# Mutating a nanobody against an ABC transporter subunit

The target is the ABC-2 type transport system ATP-binding protein from Lewinellaceae.

Target sequence: MVVRNLTRSFGTMPVLRGVDLDLPAGTVHGIVGHNGAGKTTLFRCLAGLLDCRGDIQPRPAEVRTRIGFLPTDPSFPSYVTGWEYLKLCCAARQLPTEDFADQNLFDLPLDRYAEDYSTGMKKKLALFGLLVQQNDLYLLDEPFNGVDIQSNLLMQALLRRLRERGKTVLLSSHVFAGLRENCDAISVLRDGRIERTVSPDAYDSLEKELRDYVVGARLDRLRID

Starting nanobody, numbered sequentially along its chain: QVQLVETGGGLVQAGGSLRLSCAASGNTDSILTYGWYRQAPGKQRELVAAIDVAAFTFYADSVQGRFTISRDNAKNAVYLQMNSLTPEDTAVYFCNANNGDIFTGAPIPEYWGQGTQVTVSS

Predicted complex (target, then binder):
Amino acid sequence: MVVRNLTRSFGTMPVLRGVDLDLPAGTVHGIVGHNGAGKTTLFRCLAGLLDCRGDIQPRPAEVRTRIGFLPTDPSFPSYVTGWEYLKLCCAARQLPTEDFADQNLFDLPLDRYAEDYSTGMKKKLALFGLLVQQNDLYLLDEPFNGVDIQSNLLMQALLRRLRERGKTVLLSSHVFAGLRENCDAISVLRDGRIERTVSPDAYDSLEKELRDYVVGARLDRLRID
Amino acid sequence: QVQLVETGGGLVQAGGSLRLSCAASGNTDSILTYGWYRQAPGKQRELVAAIDVAAFTFYADSVQGRFTISRDNAKNAVYLQMNSLTPEDTAVYFCNANNGDIFTGAPIPEYWGQGTQVTVSS
């Protein structure tokens, strides 16, 4: 996927101010940025869920049935069980559903309504739905946030499996440490732009720079009596 | 800002058929999925069938092969053809519409009709 000069505003509030991003097939790519930097808006544009200006190749409308999007806080139709949700996900791709009953990786209570799940359970069910769809591109917005340690380990193992299967993954975090172990490259999103993209040999230096900026700015404002 | 009105309910003998209709009005261009739900007395509401903008369909196991959902985009209408009815199909049937892509877990504004009674006598 190639993104050039992607912009989006809400009324007079610009959020994406010209995003350029190269996302090679078969890679795991990270987006790091503060909450409010535009990560969710970027992902919604790439998923074809939000209008935007600029160039996205391939166009989201043409490849929508091959893109899986995990929002930060997924929601589900009322009165739909976890099991029925997975069947809906398969139906959207014209895939059989019977084999997925044995693949309940997260031990979710699939006979209960998904709307009654905890926040962490909802995220796990939504991710499961994307996996049963057999997508080519996975857009994962804050996938580790609000999820317990055991489930995060399983999610990291799933990222490795997706890479091994030649799938493409874009994931976001506001925490650099959450990305460095899983990503082939990391892009810094700041003020609606990709500031830079680094490979693993630069992860240590970028992490130190991001940490020193935050700590230094906060300590300079602190008055110590 | 979307209104849904169900018609076609009534009393029918076991083994009979009914066709439910749901007319959508208002800001309907944003609707991606229609569904039929039902609620029997003293029971929880359950999904019966769903159809998306691309005409992909889903059916609950209890109605598979007996019920058919369809949509007419020009009329903003959705239909449920119910065949081989049994007394267990007795319920209030509700039309549902949503703007979300229910297959990706995106935020979903939902709209409900007021329901139509279906009664199947033995």
């Amino acid at each position: 996927m190639v993104v050039r000069n992607l912009t989006r505003s809400f009324g007079t509030m610009p959020v994406l101010r010209g995003v350029d991003l190269d996302l090679p097939a078969g890679t795991v790519h990270g987006i790091v940025g503060h909450n409010g930097a535009g990560k969710t808006t970027l992902f919604r544009c790439l998923a074809g869920l939000l209008d935007c200006r600029g160039d996205i190749q391939p166009r989201p409308a043409e490849v929508r049935t091959r893109i899986g999007f995990l929002p930060t806080d997924p929601s589900f139709p009322s009165y739909v069980t976890g099991w029925e949700y997975l069947k809906l996900c398969c139906a959207a791709r014209q895939l059989p559903t019977e084999d997925f009953a044995d693949q309940n990786l997260f031990d979710l209570p699939l006979d209960r309504y998904a709307e009654d799940y905890s926040t962490g359970m909802k995220k796990k069910l939504a991710l499961f739905g994307l996996l049963v769809q057999q997508n080519d591109l996975y857009l994962l917005d804050e996938p580790f946030n609000g999820v317990d340690i055991q489930s995060n380990l399983l999610m990291q193992a799933l990222l490795r499996r997706l890479r091994e299967r030649g799938k493409t993954v874009l994931l976001s975090s506001h925490v650099f440490a959450g990305l460095r172990e899983n990503c082939d490259a990391i892009s810094v999103l700041r003020d609606g732009r990709i500031e830079r993209t680094v490979s693993p040999d630069a992860y240590d230096s970028l992490e130190k720079e991001l940490r020193d900026y935050v700590v230094g700015a906060r300590l300079d404002r602190l008055r110590i009596d | 800002q979307v209104q849904l009105v169900e018609t076609g309910g009534g009393l029918v003998q076991a083994g009979g058929s009914l066709r439910l209709s749901c007319a959508a009005s208002g800001n309907t261009d944003s609707i991606l999925t229609y569904g039929w739900y039902r609620q029997a007395p003293g029971k929880q509401r359950e999904l019966v069938a769903a159809i998306d903008v691309a005409a992909f369909t889903f059916y609950a196991d209890s109605v598979q092969g007996r019920f058919t959902i369809s949509r007419d985009n020009a009329k903003n209408a959705v239909y449920l053809q119910m065949n081989s009815l049994t007394p267990e199909d007795t319920a209030v049937y509700f039309c549902n519409a949503n703007n979300g892509d229910i297959f990706t877990g995106a935020p979903i504004p939902e709209y409900w009709g007021q329901g139509t009674q279906v009664t199947v006598s033995s």

All structures and binding effects described here are computed predictions rather than measurements.

## 1. G100→F and G105→A

In the binder's CDR3 loop, G100 has no steady contact, while G105's backbone hydrogen-bonds to target S75 and Y85. True or false: G100→F with G105→A strengthens predicted binding.

True, predicted binding improves, and this variant becomes the running best. F100 rests against target P77 and Y85, and A105 keeps only the S75 bond. Covering nonpolar surface probably helps, though neither mutation is tested alone.

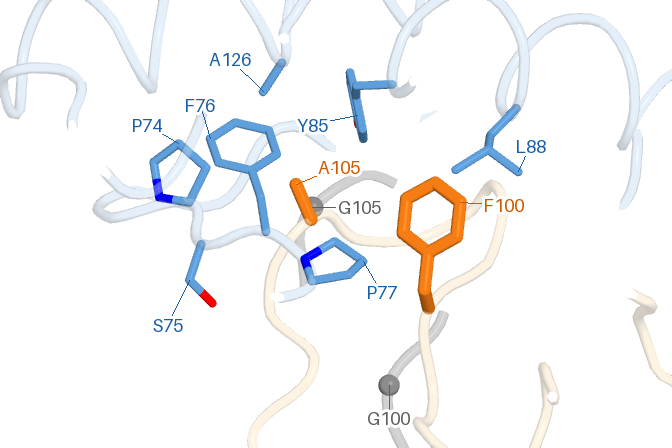
G100→F and G105→A, with old side chains gray, new ones orange, and target residues, including S75, P77 and Y85, blue. These views use one predicted model apiece and draw its polar contacts as dashes; the discussion ignores those that don't recur across predictions.

## 2. F100→Q, A105→E and A106→S

Binder F100 touches target P77 and Y85; binder A105 bonds to target S75, which neighboring A106 grazes. Up, down, or flat: where do these mutations send predicted binding?

Down. S106 gains a backbone bond to target S75, but Q100 loses the ring's packing. E105 forms a salt bridge with target R44 yet lies near target D73 and D141. Lost packing and charge repulsion may both contribute.

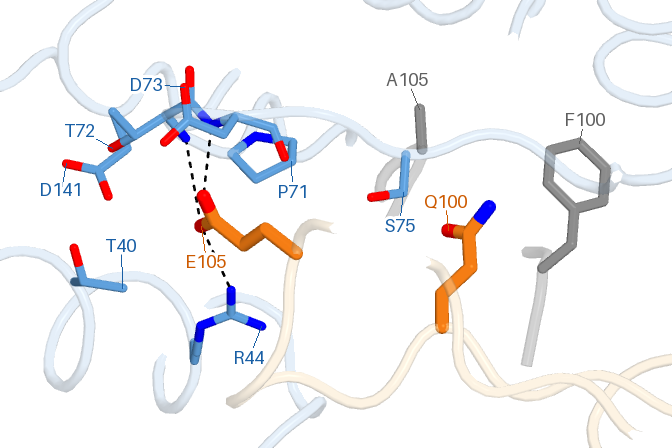
A105→E and F100→Q near target R44, D73, S75 and D141, with the old binder overlaid on the new pose.

## 3. F58→D

F58, in the binder's CDR2, lies against target K87 and L88. Is the F58→D variant predicted to bind less well than the running best?

Yes, less well. D58 still touches target K87 but loses L88. A short, charged side chain is probably a poor cover for that leucine.

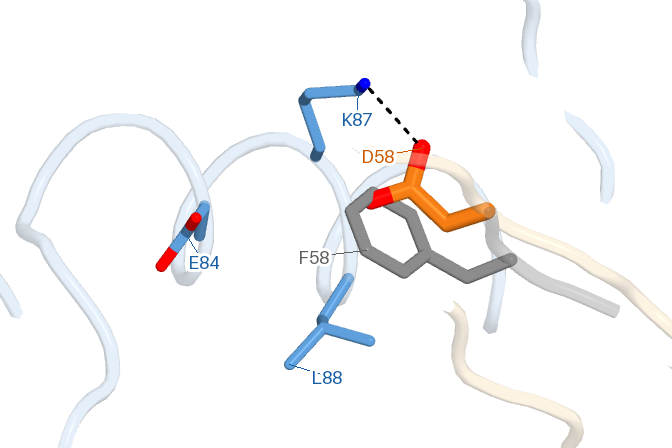
F58→D beside target E84, K87 and L88.

## 4. T104→A

Binder T104, in CDR3, contacts target L49 and F69. Does T104→A reduce predicted affinity?

No, predicted affinity seems to increase, and the mutation is carried forward. A104 retains only target F69. The contacts do not explain the gain, although removing a hydroxyl from nonpolar surroundings might help.

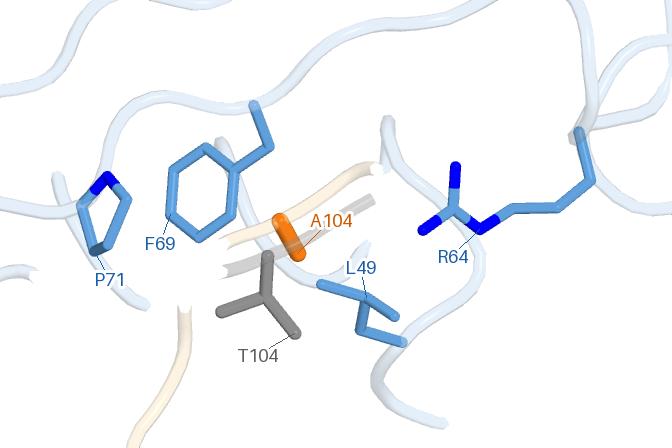
T104→A beside target L49 and F69.

## 5. F100→W, P107→H and E110→D

In CDR3, F100 touches target F76, P77 and Y85, and P107 touches target S75. Binder E110 meets target P77 and hydrogen-bonds to S78's side chain and backbone. Are these mutations likely to harm binding?

Yes, they are predicted to be harmful. W100 trades target F76 for L88, H107 adds contacts along target S75 to P77, and D110 keeps only the side-chain bond to target S78. The shorter acid may reach poorly, but its effect is not isolated.

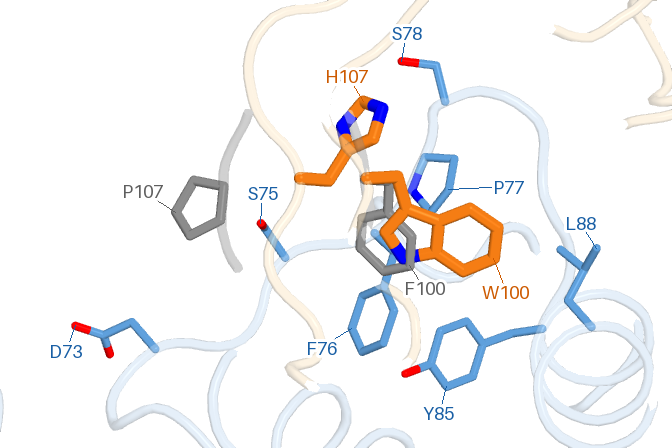
F100→W and P107→H near target S75, F76, P77, Y85 and L88.

## 6. I102→F

Binder I102, in CDR3, nestles against target Y85, L88 and C89, its backbone bonded to target Q133. How does I102→F change predicted binding?

It leaves it about as is, so I102 stays. F102 keeps those contacts and adds target P77. This patch appears to accept either hydrophobic shape.

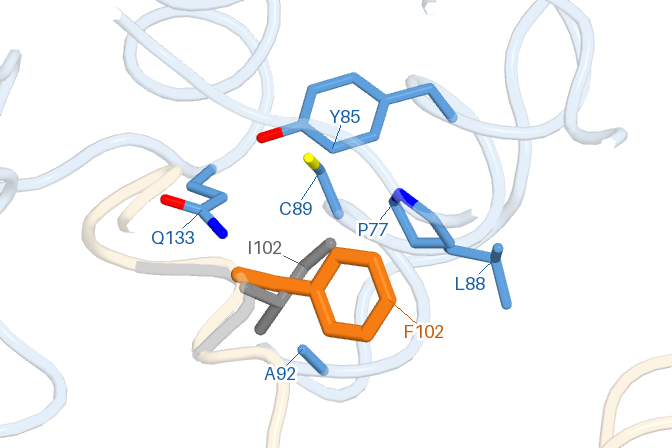
I102→F among target P77, Y85, L88 and C89.

## 7. A106→W

Binder A106 makes a backbone hydrogen bond to target S75. True or false: A106→W strengthens predicted binding.

False; it is essentially unchanged, and the running best stands. W106 spreads over target R44, F69 and P71 but gives up the bond, perhaps an even trade.

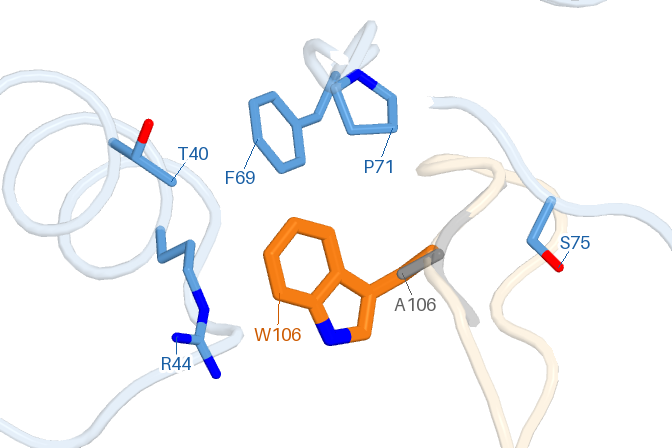
A106→W near target R44, F69, P71 and S75.

## 8. A106→I and P107→L

Binder A106 bonds to target S75, and binder P107 leans on the same serine. Up, down, or flat: how does this pair affect modelled binding?

Flat, so the variant is set aside. I106 contacts target F69 and P71, while L107 touches target S75 and takes over the backbone bond. Extra nonpolar contact here seems insufficient by itself.

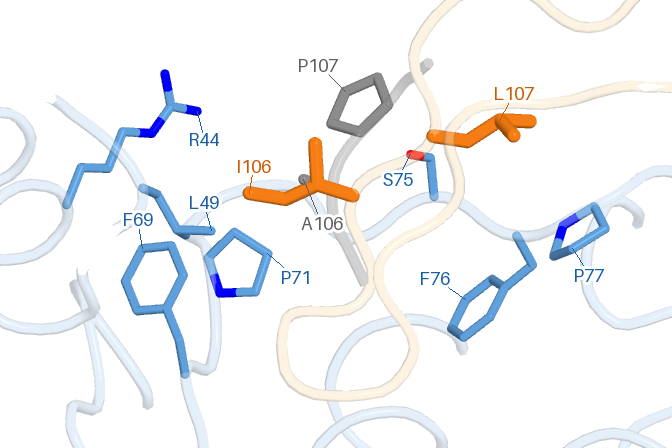
A106→I and P107→L near target F69, P71 and S75.

## 9. F56→G and I102→F

Binder F56, in CDR2, covers target A91 and A92, while I102 meets target Y85, L88, C89 and Q133. Is this variant expected to bind less well than the running best?

No, about as well, and it is not adopted. G56 has no steady contact, and F102 again adds target P77. Since I102→F alone is neutral, the ring at binder position 56 appears dispensable.

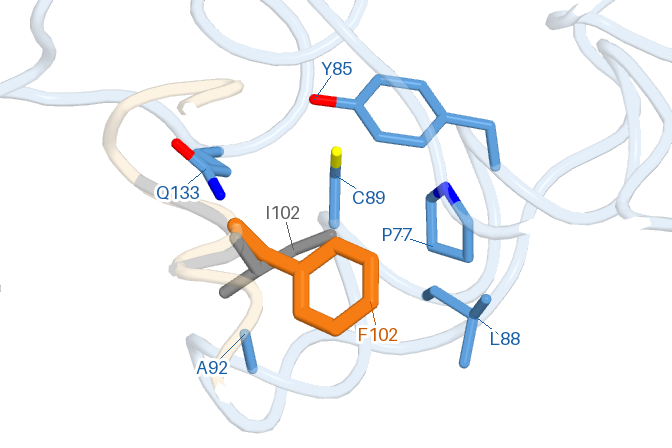
I102→F with target P77, Y85, L88, C89 and Q133.

## 10. A55→G and F103→D

Binder A55, in CDR2, has no steady contact. F103, in CDR3, touches target A92, R93 and Q133 and bonds backbone to backbone with target F69. Do these mutations reduce predicted affinity?

Yes, it seems to decrease. G55 makes no steady contact either. D103 forms a salt bridge with target R93, but the packing and F69 bond disappear, as does binder I102's bond to target Q133. The charge pair probably cannot repay those losses.

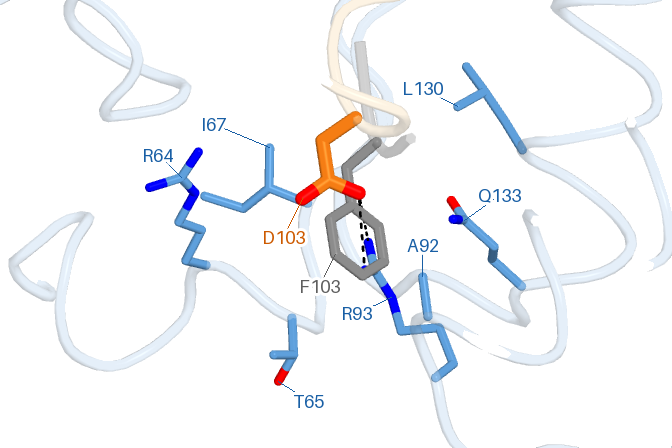
F103→D near target A92, R93 and Q133.

## 11. A105→V

Binder A105 pairs its backbone with that of target S75. Is A105→V likely to harm binding?

No, it is predicted to be neutral, and A105 remains. V105 keeps the bond and reaches target P71, P74, F76 and A126. There seems to be room for valine, though the contacts do not explain why it brings no gain.

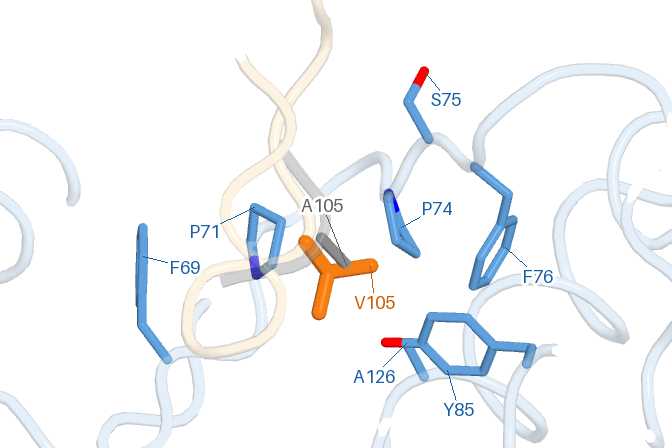
A105→V among target P71, P74, S75, F76 and A126.

## 12. F56→Y, F103→G, A106→P and P107→N

Binder F56 touches target A91 and A92, and binder F103 engages target F69, A92, R93 and Q133. Binder A106 and P107 both meet target S75. Briefly, what do these mutations do to predicted binding?

They erode it. Y56 shifts to target Q94 and P106 keeps the S75 bond, but G103 and N107 only brush the target. Binder I102 loses target Y85 and L88, and the F69 backbone bond goes. CDR3 may be seated less well, with no single mutation clearly responsible.

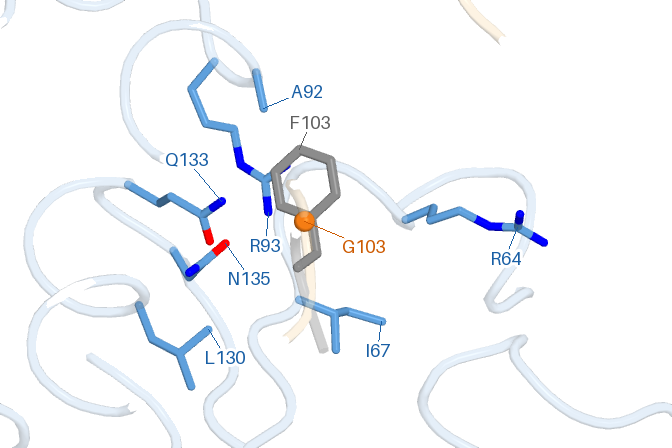
F103→G near target A92, R93, L130 and Q133.

## 13. A54→E, I102→F and F103→G

Binder A54, in CDR2, has no steady contact. Binder I102 meets target Y85, L88, C89 and Q133, and binder F103 meets target F69, A92, R93 and Q133. True or false: these mutations strengthen predicted binding.

True, it improves, and all three enter the running best. E54 finds no steady partner, F102 adds target P77 and A92, and G103 preserves the backbone bond to target F69. Because I102→F alone is neutral and F103→G also appears in a poorer variant, the two may cooperate, with glycine making room for the neighboring ring. A contribution from E54 remains possible.

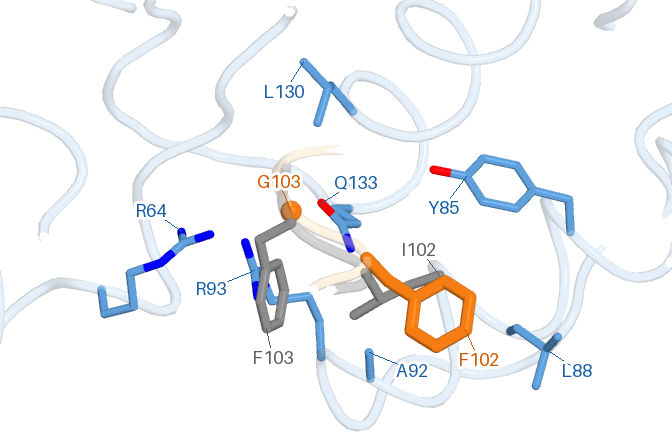
I102→F and F103→G near target Y85, L88, A92 and Q133.

## 14. F58→M and F100→L

Binder F58 lies along target E84, K87 and L88, and binder F100 covers target S75, F76, P77 and Y85. Up, down, or flat: how does replacing both rings affect computed binding?

Down. M58 keeps the same partners, whereas L100 retains only target P77. Reduced coverage at position 100 is a plausible cause, though methionine may also fit less snugly.

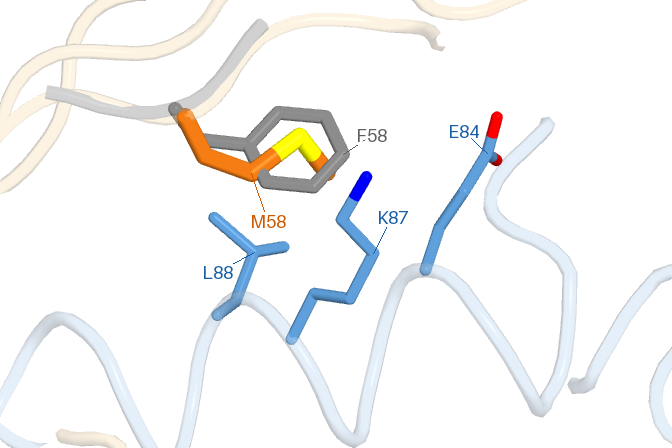
F58→M beside target E84, K87 and L88.

## 15. F100→D, D101→S and F102→T

Binder F100 and F102 share the surface around target P77 and Y85, and binder D101 forms a salt bridge with target R64. Is this variant predicted to bind less well than the running best?

Yes, far less well. D100 has no steady contact, S101 skims target A92, and T102 keeps only the backbone bond to target Q133. Binder E54 picks up target R64, but binder G103 and A104 lose target F69. Stripping the loop's hydrophobic center likely accounts for much of the drop.

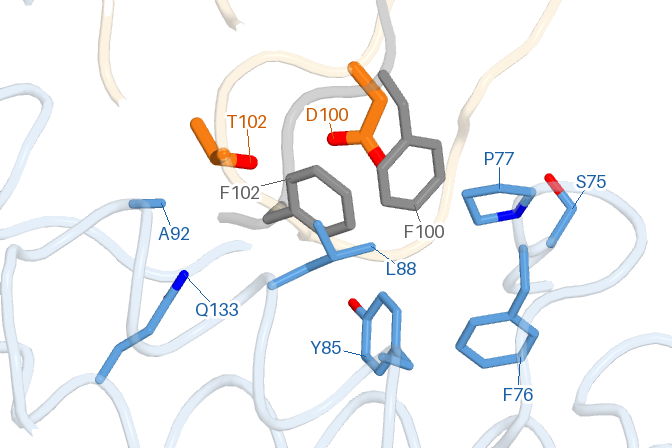
F100→D and F102→T near target F76, P77, Y85 and L88.

## 16. T33→N, D52→T, F56→G and A106→I

Binder T33 in CDR1 and D52 in CDR2 lack steady contacts. Binder F56 now touches target Q94, and A106 grazes target P71 and S75. Do these mutations reduce predicted affinity?

No, it seems to increase, and all four are kept. T52 meets target A92, I106 rests on target F69 and P71, and binder E54's backbone bonds to target Q94. N33 has no steady contact and G56 only faint ones. Since F56→G and A106→I each appear in neutral variants, the gain may depend on T52 or on the combination.

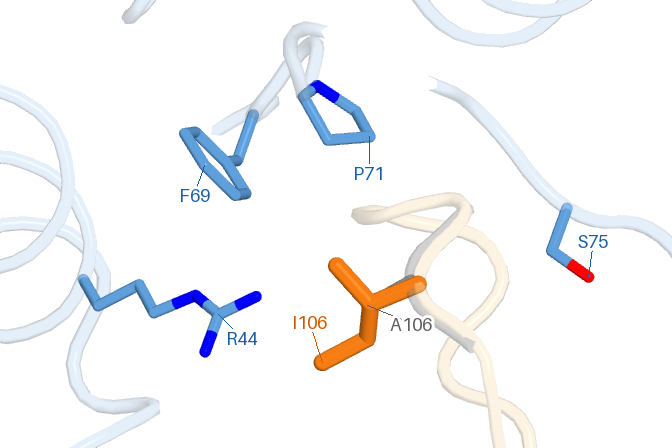
A106→I near target R44, F69, P71 and S75.

## What this target wants from a binder

Variant 16 is the overall best, predicted to bind far better than the start, with a confidently modelled interface. It carries T33→N, D52→T, A54→E, F56→G, G100→F, I102→F, F103→G, T104→A, G105→A and A106→I.

Final sequence: QVQLVETGGGLVQAGGSLRLSCAASGNTDSILNYGWYRQAPGKQRELVAAITVEAGTFYADSVQGRFTISRDNAKNAVYLQMNSLTPEDTAVYFCNANNFDFGAAIPIPEYWGQGTQVTVSS

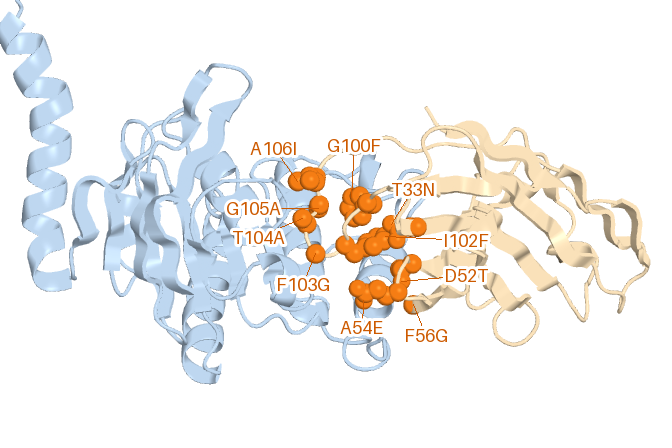
The final complex, with the target pale blue, the binder pale orange, and side chains that differ from the start as orange spheres.

The predictions favor a hydrophobic CDR3 center, with phenylalanines at binder positions 100 and 102 covering the patch around target P77 and Y85. Alongside F102, they favor small residues at 103 to 105, where the loop's backbone bonds to target F69 and S75. Position 105 also tolerates valine, and 106 accepts larger nonpolar groups.

Around this center, the favored design keeps binder F58 against target L88, while position 56 needs no ring. Binder D101 and D61 pair with target R64 and K87, binder E110 bonds to target S78, and framework Y37, R45 and W112 contact target Y79, though none of these is tested alone.

The predictions disfavor variants that replace the contacting rings with acidic or small polar side chains, put an acid near target D73 and D141, or lose the backbone bond to target F69. Added contacts, even salt bridges, do not guarantee better predicted binding.